# Side-chain swaps in a nanobody against a methyltransferase-like protein

A helical tryptophan was the landmark of this site on the methylated-DNA-protein-cysteine methyltransferase-like protein from Xanthomonadales. The binder was a 117-residue nanobody. Every structure and binding outcome below was computed, not measured.

Target: MGDDSSRSAVPATFPRIWAVIAAIPAGTVLSYGEVARRAGLPRRARLVAQALRAVPDAMPLPWHRVLRSDGRIAFPADSLGFREQCNRLRSEGVEVSATGRVRLAAAAMSLDELLWRP

Starting binder: DVQLVESGGGVVQPGGSLRLSCVASGYLSRIDAVGWYRQAPGKEREKVAHITKDGSTGYADSAKGRFTISRDESKNTVYLQMNSLRPEDTAAYYCRAERFKSPTLYWGQGTLVTVSS

Backbone model:
């Protein structure tokens, strides 16, 4: 009869994840996987979402700057979280399509990539 | 985690009223938004209404003027007052909670509303 709504102890990994997210500059984004990688937890993208659920209410984090690896907002399009994330990103100058896609590569394109564009 | 329990569904005649309740298992103040959704037999699930932590509300066109969403933080409960019910309102009604910091959505088990004469 165990209730697996665990009383999450805050794993030592969560403050590390929070620090990575807190450091994302306005107008930029990282994927869940890249946040995990920078926190020393490669291939553990699900832990990032868990850490976000566990963040203390008083700790402001720029959660809106974290996206799926394909550049999409992870919230369903019919959710208020989707709308809120879009609004926050747009207020920071990030281009977000009506379907919640952010163009990840345009501002970071290397000179080499520009020279070889089709 | 957040657990949600809906209640207040039942059978009602057209033109009647029902009040649905969604009780959250934690503090409602930690939930950024609660929405009511419904799914009629053979139909896709659709949004009916939402209320945010700040008290801002929104309604689907099908609900405007007939349904009112409200919250009572002291009871950790979100209500959907449904008036002037029509047979097309017949559906399973679900509440859904959102915390914006994470894309995890929390669903209740649903409560059935049947509007028939």
């Amino acid at each position: 009869m165990g209730d697996d709504s665990s009383r999450s102890a805050v794993p030592a990994t969560f403050p590390r994840i929070w620090a990575v997210i807190a450091a994302i500059p306005a107008g930029t984004v990282l994927s869940y996987g890249e946040v995990a990688r920078r926190a020393g937890l490669p291939r553990r993208a699900r832990l990032v979402a868990q850490a976000l659920r566990a963040v203390p209410d008083a700790m402001p984090l720029p959660w809106h700057r974290v996206l799926r690896s394909d550049g999409r907002i992870a919230f369903p399009a019919d959710s208020l979280g989707f709308r809120e994330q879009c609004n926050r990103l747009r207020s920071e100058g990030v281009e977000v399509s009506a379907t919640g896609r952010v163009r990840l590569a345009a501002a970071a394109m290397s000179l080499d990539e520009l020279l070889w564009r089709p | 985690d957040v657990q949600l329990v809906e209640s207040g569904g039942g059978v009602v005649q057209p033109g009647g009223s029902l009040r649905l309740s969604c009780v959250a298992s934690g503090y409602l103040s930690r939930i950024d938004a609660v929405g009511w959704y419904r799914q009629a037999p053979g139909k896709e699930r659709e949004k009916v209404a939402h209320i945010t932590k700040d008290g801002s509300t929104g309604y689907a066109d099908s609900a405007k003027g007939r349904f009112t969403i409200s919250r009572d933080e002291s009871k950790n409960t979100v209500y959907l007052q449904m008036n002037s019910l029509r047979p097309e309102d017949t559906a399973a009604y679900y509440c859904r909670a959102e915390r914006f910091k994470s894309p995890t959505l929390y669903w209740g088990q649903g409560t059935l509303v049947t509007v028939s004469s």

Numbering runs sequentially along each chain and follows no antibody scheme.

At the start, the binder's CDR3 loop made most of the contacts, reaching from target R53 and V55 across W63 and F75 to D78, L80 and E84. Binder A33 in CDR1 and H50 in CDR2 also leaned on target L80, while framework K47 sat near the target's similarly charged R83.

## E98D

With E98D in CDR3, the binder's predicted affinity fell sharply. E98 had rested against target S79 and L80 and hydrogen-bonded to the backbone of L80 and G81, but the aspartate candidate could not be placed reliably. Aspartate keeps the charge and is one methylene shorter, so reach probably mattered. The starting design stayed.

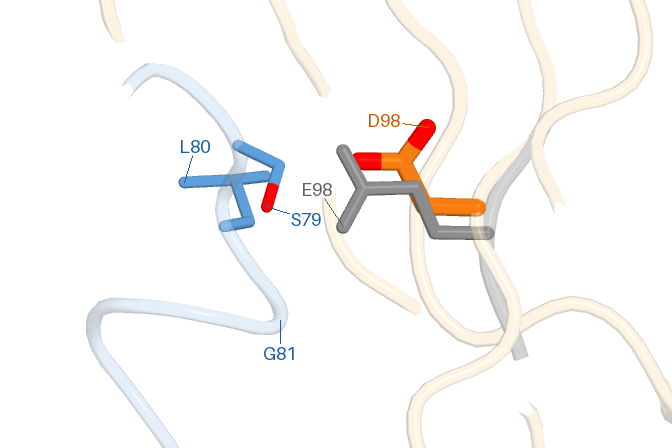
E98D beside target S79, L80 and G81, with the old side chain gray, the new one orange and target residues blue. Throughout, dashed lines are the polar contacts of just the one model drawn; some don't hold up in repeat predictions, and the text doesn't count them.

## R99Q

Grafting R99Q onto the starting CDR3 improved its modelled grip. Arginine had hydrogen-bonded to the backbone of target R53, whereas glutamine only grazed R53 and F75. Binder R30 now bonded to the backbone of target R53 and V55, and binder L105 reached F75, although binder T104 lost its bond to R53. Removing a positive charge near R53 may have let R30 move in. This became the best design so far.

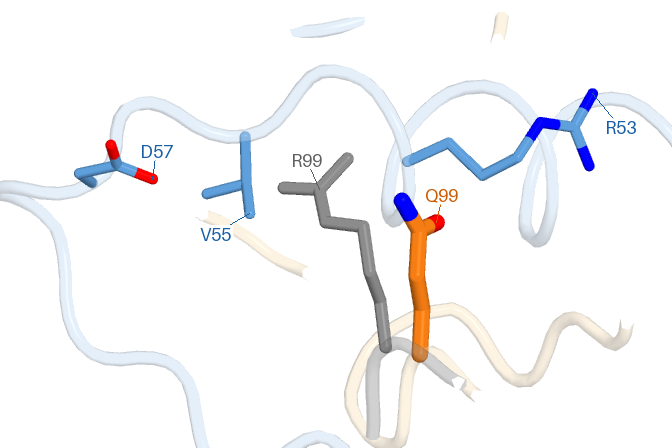
R99Q with target R53, V55 and D57.

## S102L

When S102L was applied, predicted binding went down steeply. The CDR3 serine had nestled against target L52 and R53, and with leucine no dependable binding arrangement emerged. A branched, purely nonpolar side chain may have suited that spot poorly. Serine was kept.

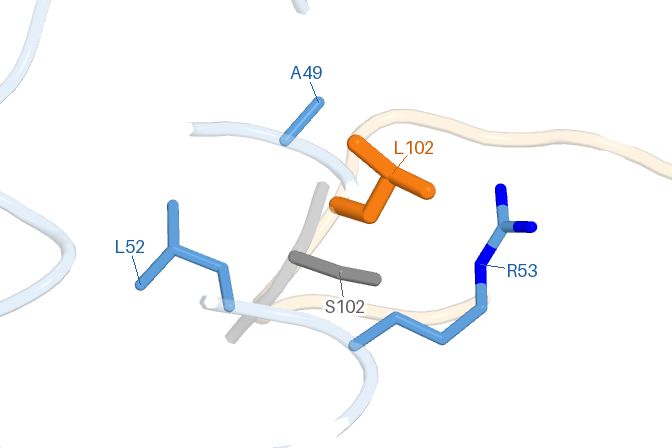
S102L near target A49, L52 and R53.

## Y27H and Q99T

The candidate with Y27H and Q99T was predicted to bind far less strongly. Position 27 in CDR1 had no lasting target contact with either side chain. In CDR3, threonine kept glutamine's faint touch on target F75 but not on R53. Binder L105 lost F75, while binder S102 gained a hydrogen bond to the target's A49 backbone and T104 regained one to R53. These mixed changes did not explain so large a drop, and neither swap was kept.

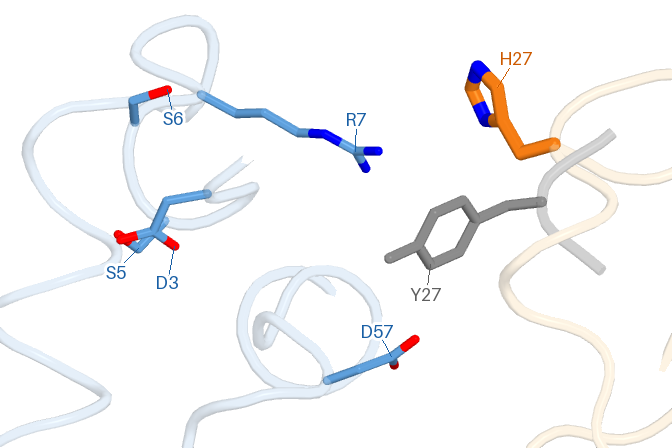
Y27H with target D3, S5, S6, R7 and D57.

## R96H

Next came R96H, and computed affinity worsened. R96, at the base of CDR3, had formed a salt bridge with target D78. Histidine made no persistent contact, and binder T104 also came away from target R53. Being shorter and mostly neutral, histidine probably could not replace the charge pairing, so arginine stayed.

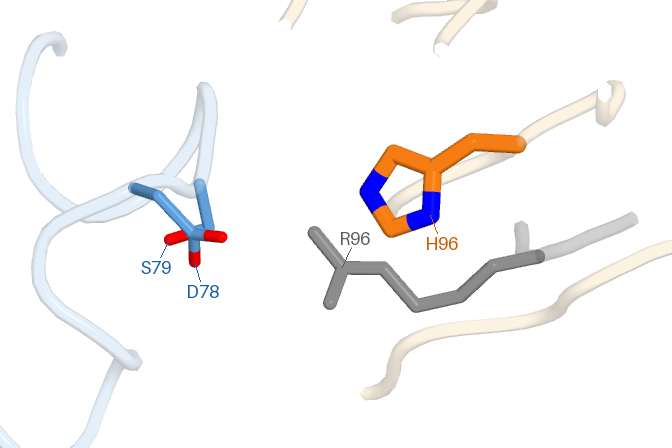
R96H beside target D78 and S79.

## R30L

Introducing R30L into CDR1 decreased predicted affinity. Arginine had hydrogen-bonded to the backbone of target R53 and V55 and formed a salt bridge with D57. Leucine merely brushed R53 and D57. Its side chain has neither charge nor hydrogen-bond donors, which likely accounted for the loss, and the swap was dropped.

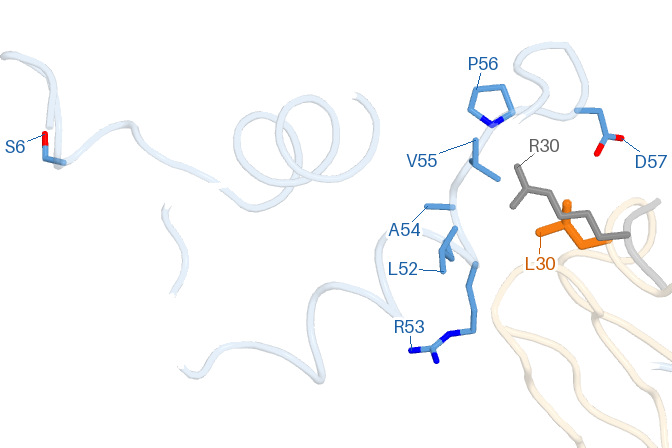
R30L with target residues including R53, V55 and D57.

## F100L and S102G

Once the binder carried F100L and S102G, its expected affinity fell a long way. In CDR3, F100 had lain against target W63, F75, L80, G81 and E84, and S102 against L52 and R53. The candidate had no trustworthy placement. Losing the ring could have left a gap, and glycine could have made the loop floppier, but the effects could not be separated. Both were discarded.

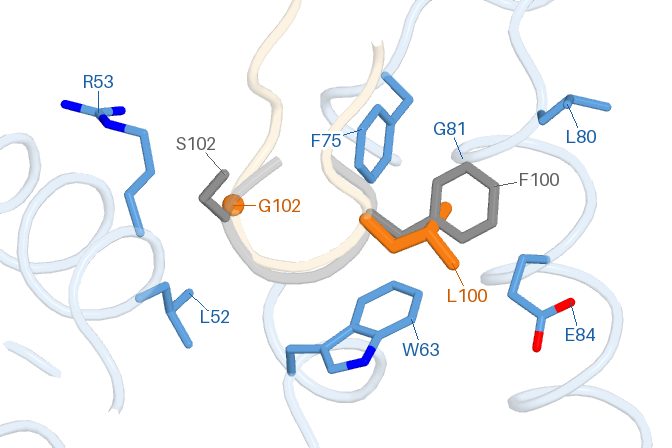
F100L and S102G among target L52, R53, W63, F75, L80, G81 and E84.

## P103I

Adding P103I to the best design so far greatly tightened its predicted grip. The CDR3 proline had contacted target Y32 and F75, while isoleucine settled against W63 and F75. Nearby, binder K101 gained hydrogen bonds to the backbone of target D57 and M59.

Isoleucine plausibly fitted the aromatic surface better, and removing proline's backbone constraint may have helped the loop position K101. The swap was carried forward alongside R99Q.

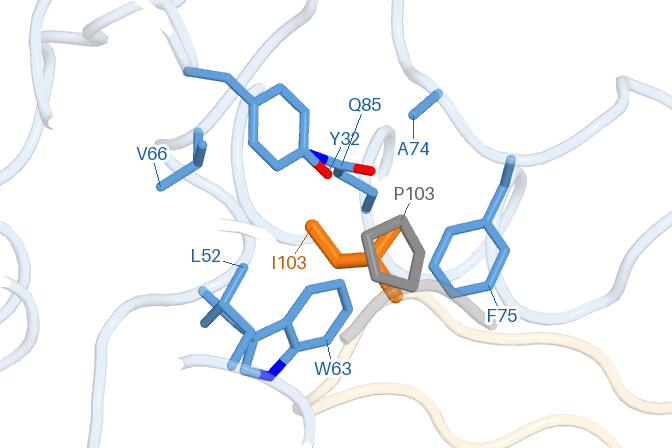
P103I with target residues including Y32, W63 and F75.

## K101Q

With K101Q applied to CDR3, modelled binding went down. Glutamine still lay against target V55 and W63, but exchanged lysine's bonds to the D57 and M59 backbone for a bond to the L61 backbone. Binder Y37, R45 and R96 gained polar contacts with target D78, while binder D1 lost a salt bridge to R53. The gains apparently did not pay for the rearrangement, and lysine stayed.

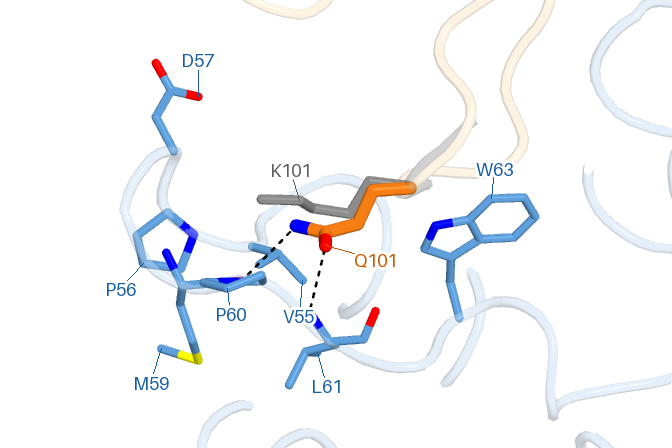
K101Q with target residues including V55, D57, M59, L61 and W63.

## F100Y and I103L

The candidate combining F100Y and I103L was predicted to bind about as strongly as the best design so far. Tyrosine kept the ring's contacts with target W63, L80, G81 and E84 and added F75. Leucine kept W63 and F75 and added Y32, L52, V66 and A74. Binder Y37 and R96 also bonded to the target's D78 backbone. The wider contact brought no clear benefit, whether both CDR3 swaps were neutral or they cancelled out. Neither was adopted.

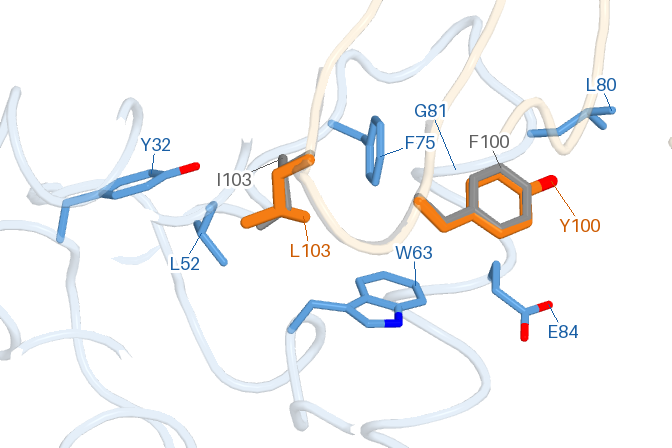
F100Y and I103L with target residues including Y32, L52, W63, F75 and L80.

## K101N

K101N followed, and computed affinity was roughly maintained. Asparagine touched target W63 but gave up V55 and the backbone bonds to D57 and M59. In CDR1, binder Y27 and S29 lost hydrogen bonds to target D57, and R30 lost its bond to the R53 backbone. The contacts did not explain why asparagine was tolerated when glutamine was not. K101 remained.

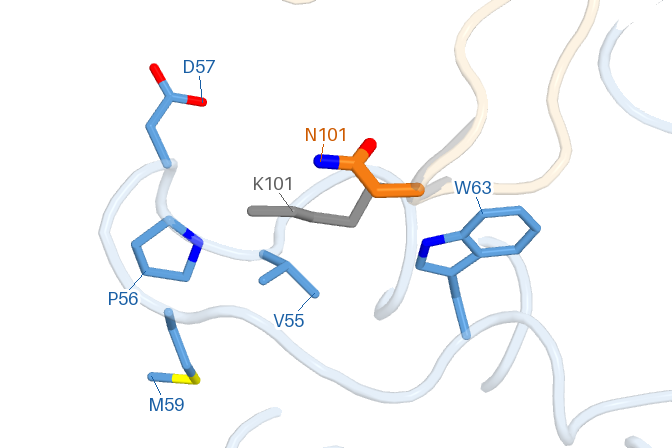
K101N beside target V55, P56, D57, M59 and W63.

## L105Y

Introducing L105Y decreased predicted affinity substantially. Near the end of CDR3, leucine had covered target F75 and P76, whereas tyrosine held only P76. Binder Y27 also lost its bond to target D57, and K101 its bond to the M59 backbone. The larger, flat ring may have fitted badly and shifted the loop, so leucine was kept.

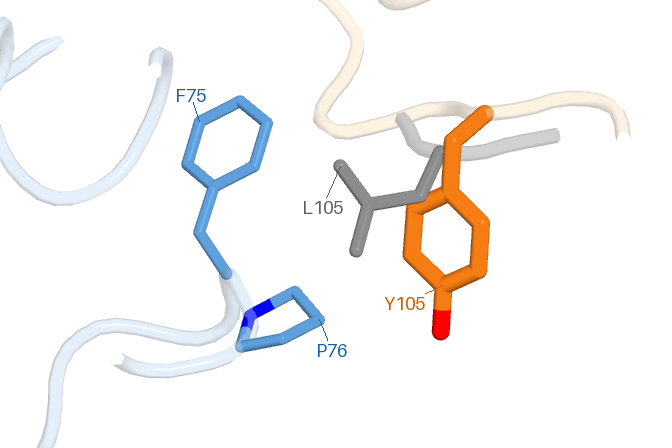
L105Y next to target F75 and P76.

## Y27N

With Y27N in the binder, expected affinity held about steady. In the best design so far, this CDR1 tyrosine lay against target D57 and hydrogen-bonded to it. Asparagine hardly reached D57, and the salt bridge from binder D1 to target R53 disappeared. Those contacts seemed to contribute little. The swap was not carried forward.

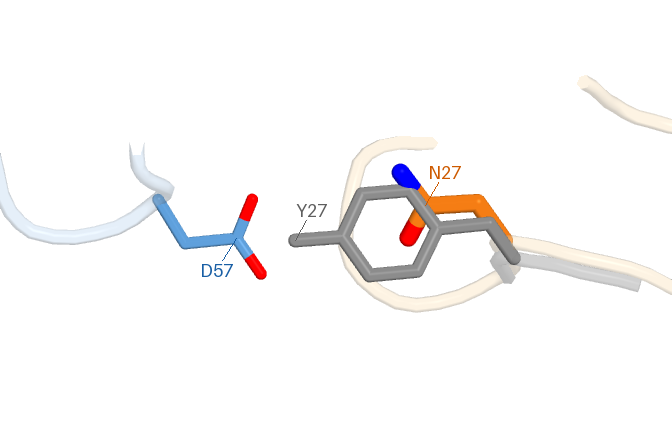
Y27N beside target D57.

## F100Y and S102H

Grafting F100Y and S102H onto the best design so far improved its predicted hold. Tyrosine met the same target residues as phenylalanine had: W63, L80, G81 and E84. Where serine had only rested on R53, histidine contacted R53 and V55 and hydrogen-bonded to the backbone of L52 and R53.

Elsewhere in CDR3, K101 gained a bond to the target's P56 backbone and I103 reached L52. Binder Y27 and S29 lost their bonds to target D57, and R30 its bond to the R53 backbone.

Histidine's polar ring can form bonds that leucine's side chain cannot, which could explain their different fates at 102. Neither swap was tested alone, however, so the gain belonged to the pair. Both were carried forward.

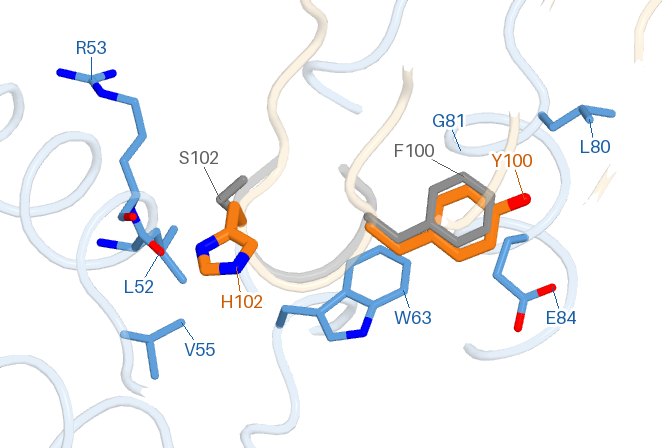
F100Y and S102H among target L52, R53, V55, W63, L80, G81 and E84.

## Y100A

When Y100A was applied, computed binding dropped heavily. The CDR3 tyrosine had spanned target W63, L80, G81 and E84, and the alanine candidate found no convincing position on the target. A methyl group presumably could not fill the ring's space, consistent with the earlier candidate containing F100L. Tyrosine stayed.

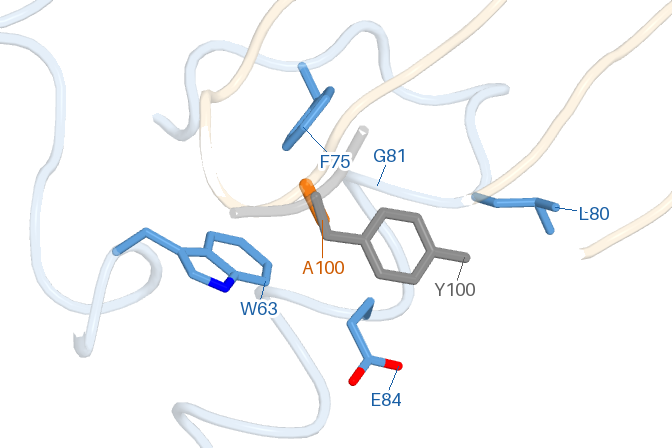
Y100A with target W63, F75, L80, G81 and E84.

## R96W

The R96W candidate was expected to bind much less strongly. Tryptophan at the base of CDR3 only skimmed target D78, where arginine had made a salt bridge. Binder K47 lost its bond to the D78 backbone, though binder S29 regained one to D57. As with histidine, removing the positive partner for D78 was the likely cost, perhaps compounded here by bulk. Arginine was retained.

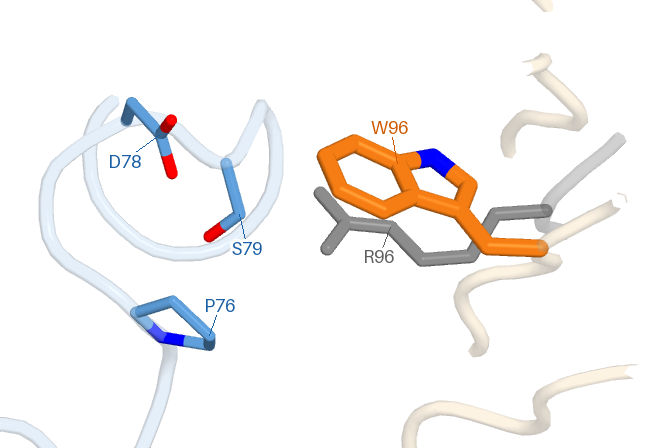
R96W near target P76, D78 and S79.

## K101F

Then came K101F, and predicted affinity worsened markedly. Phenylalanine kept target V55 and W63 and also lay against M59 and P60, but lysine's bonds to the P56, D57 and M59 backbone vanished. Binder I103 traded target L52 for A74, and K47 lost its bond to the D78 backbone.

Asparagine had shed backbone bonds without a clear penalty, so their loss was probably not the whole story. A bulky nonpolar ring may have been a poor neighbour for this loop's polar backbone. The swap was rejected.

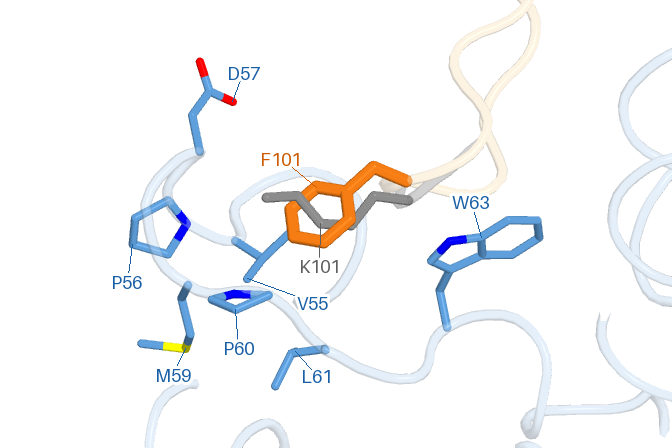
K101F with target residues including V55, P56, D57, M59, P60 and W63.

## R30K and E98Q

Introducing R30K and E98Q greatly decreased modelled affinity. R30 in CDR1 had leaned on target D57 and formed a salt bridge with it, while E98 in CDR3 had contacted S79 and bonded to the L80 and G81 backbone. No reliable complex emerged for the candidate. Backbone NH groups at the start of a helix often favor a carboxylate, making E98Q a plausible cause, but R30K could have contributed. Neither was kept.

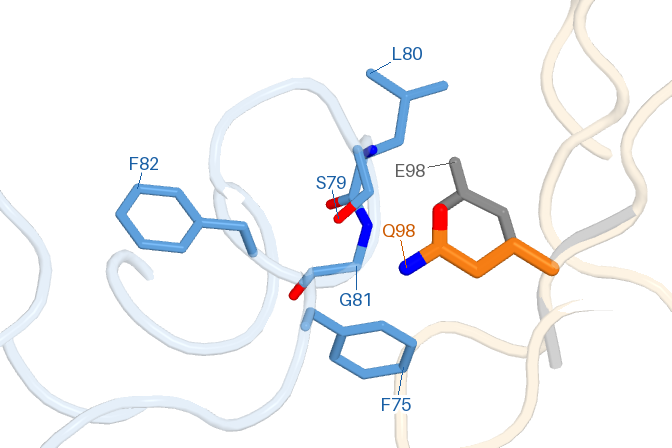
E98Q, laid onto the earlier design's pose, with target F75, S79, L80, G81 and F82.

## R99Q, F100Y, S102H and P103I together

The best design overall carried these four CDR3 swaps. It was predicted to bind far better than the start, and its interface was modelled with confidence.

Final binder: DVQLVESGGGVVQPGGSLRLSCVASGYLSRIDAVGWYRQAPGKEREKVAHITKDGSTGYADSAKGRFTISRDESKNTVYLQMNSLRPEDTAAYYCRAEQYKHITLYWGQGTLVTVSS

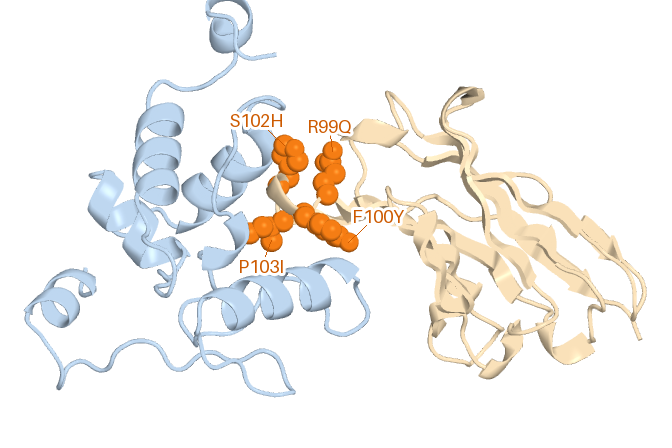
The final complex, with the target pale blue, the binder pale orange and side chains that differ from the start shown as orange spheres.

## What this target wanted

The predictions favored a CDR3 that covered target W63, F75 and L80 with well-fitted, largely nonpolar side chains. That meant an aromatic ring at binder position 100, isoleucine in place of proline at 103, and leucine at 105. Leucine at 103 was also tolerated alongside F100Y. Binder A33 and H50 contacted L80 as well, but were never varied.

Around that core, the predictions favored specific polar partners: binder R96 for target D78, R30 for D57, and the full-length glutamate E98 for the L80 and G81 backbone. Glutamine was preferred to arginine at 99, and histidine at 102, introduced with Y100, engaged the target's L52 and R53 backbone. Position 101 accepted lysine or asparagine, and position 27 accepted tyrosine or asparagine.

The models argued against shortening E98, removing the ring at 100, or giving up the arginine at 30 or 96 for an uncharged residue. They also disfavored glutamine or phenylalanine at 101, leucine at 102 and tyrosine at 105.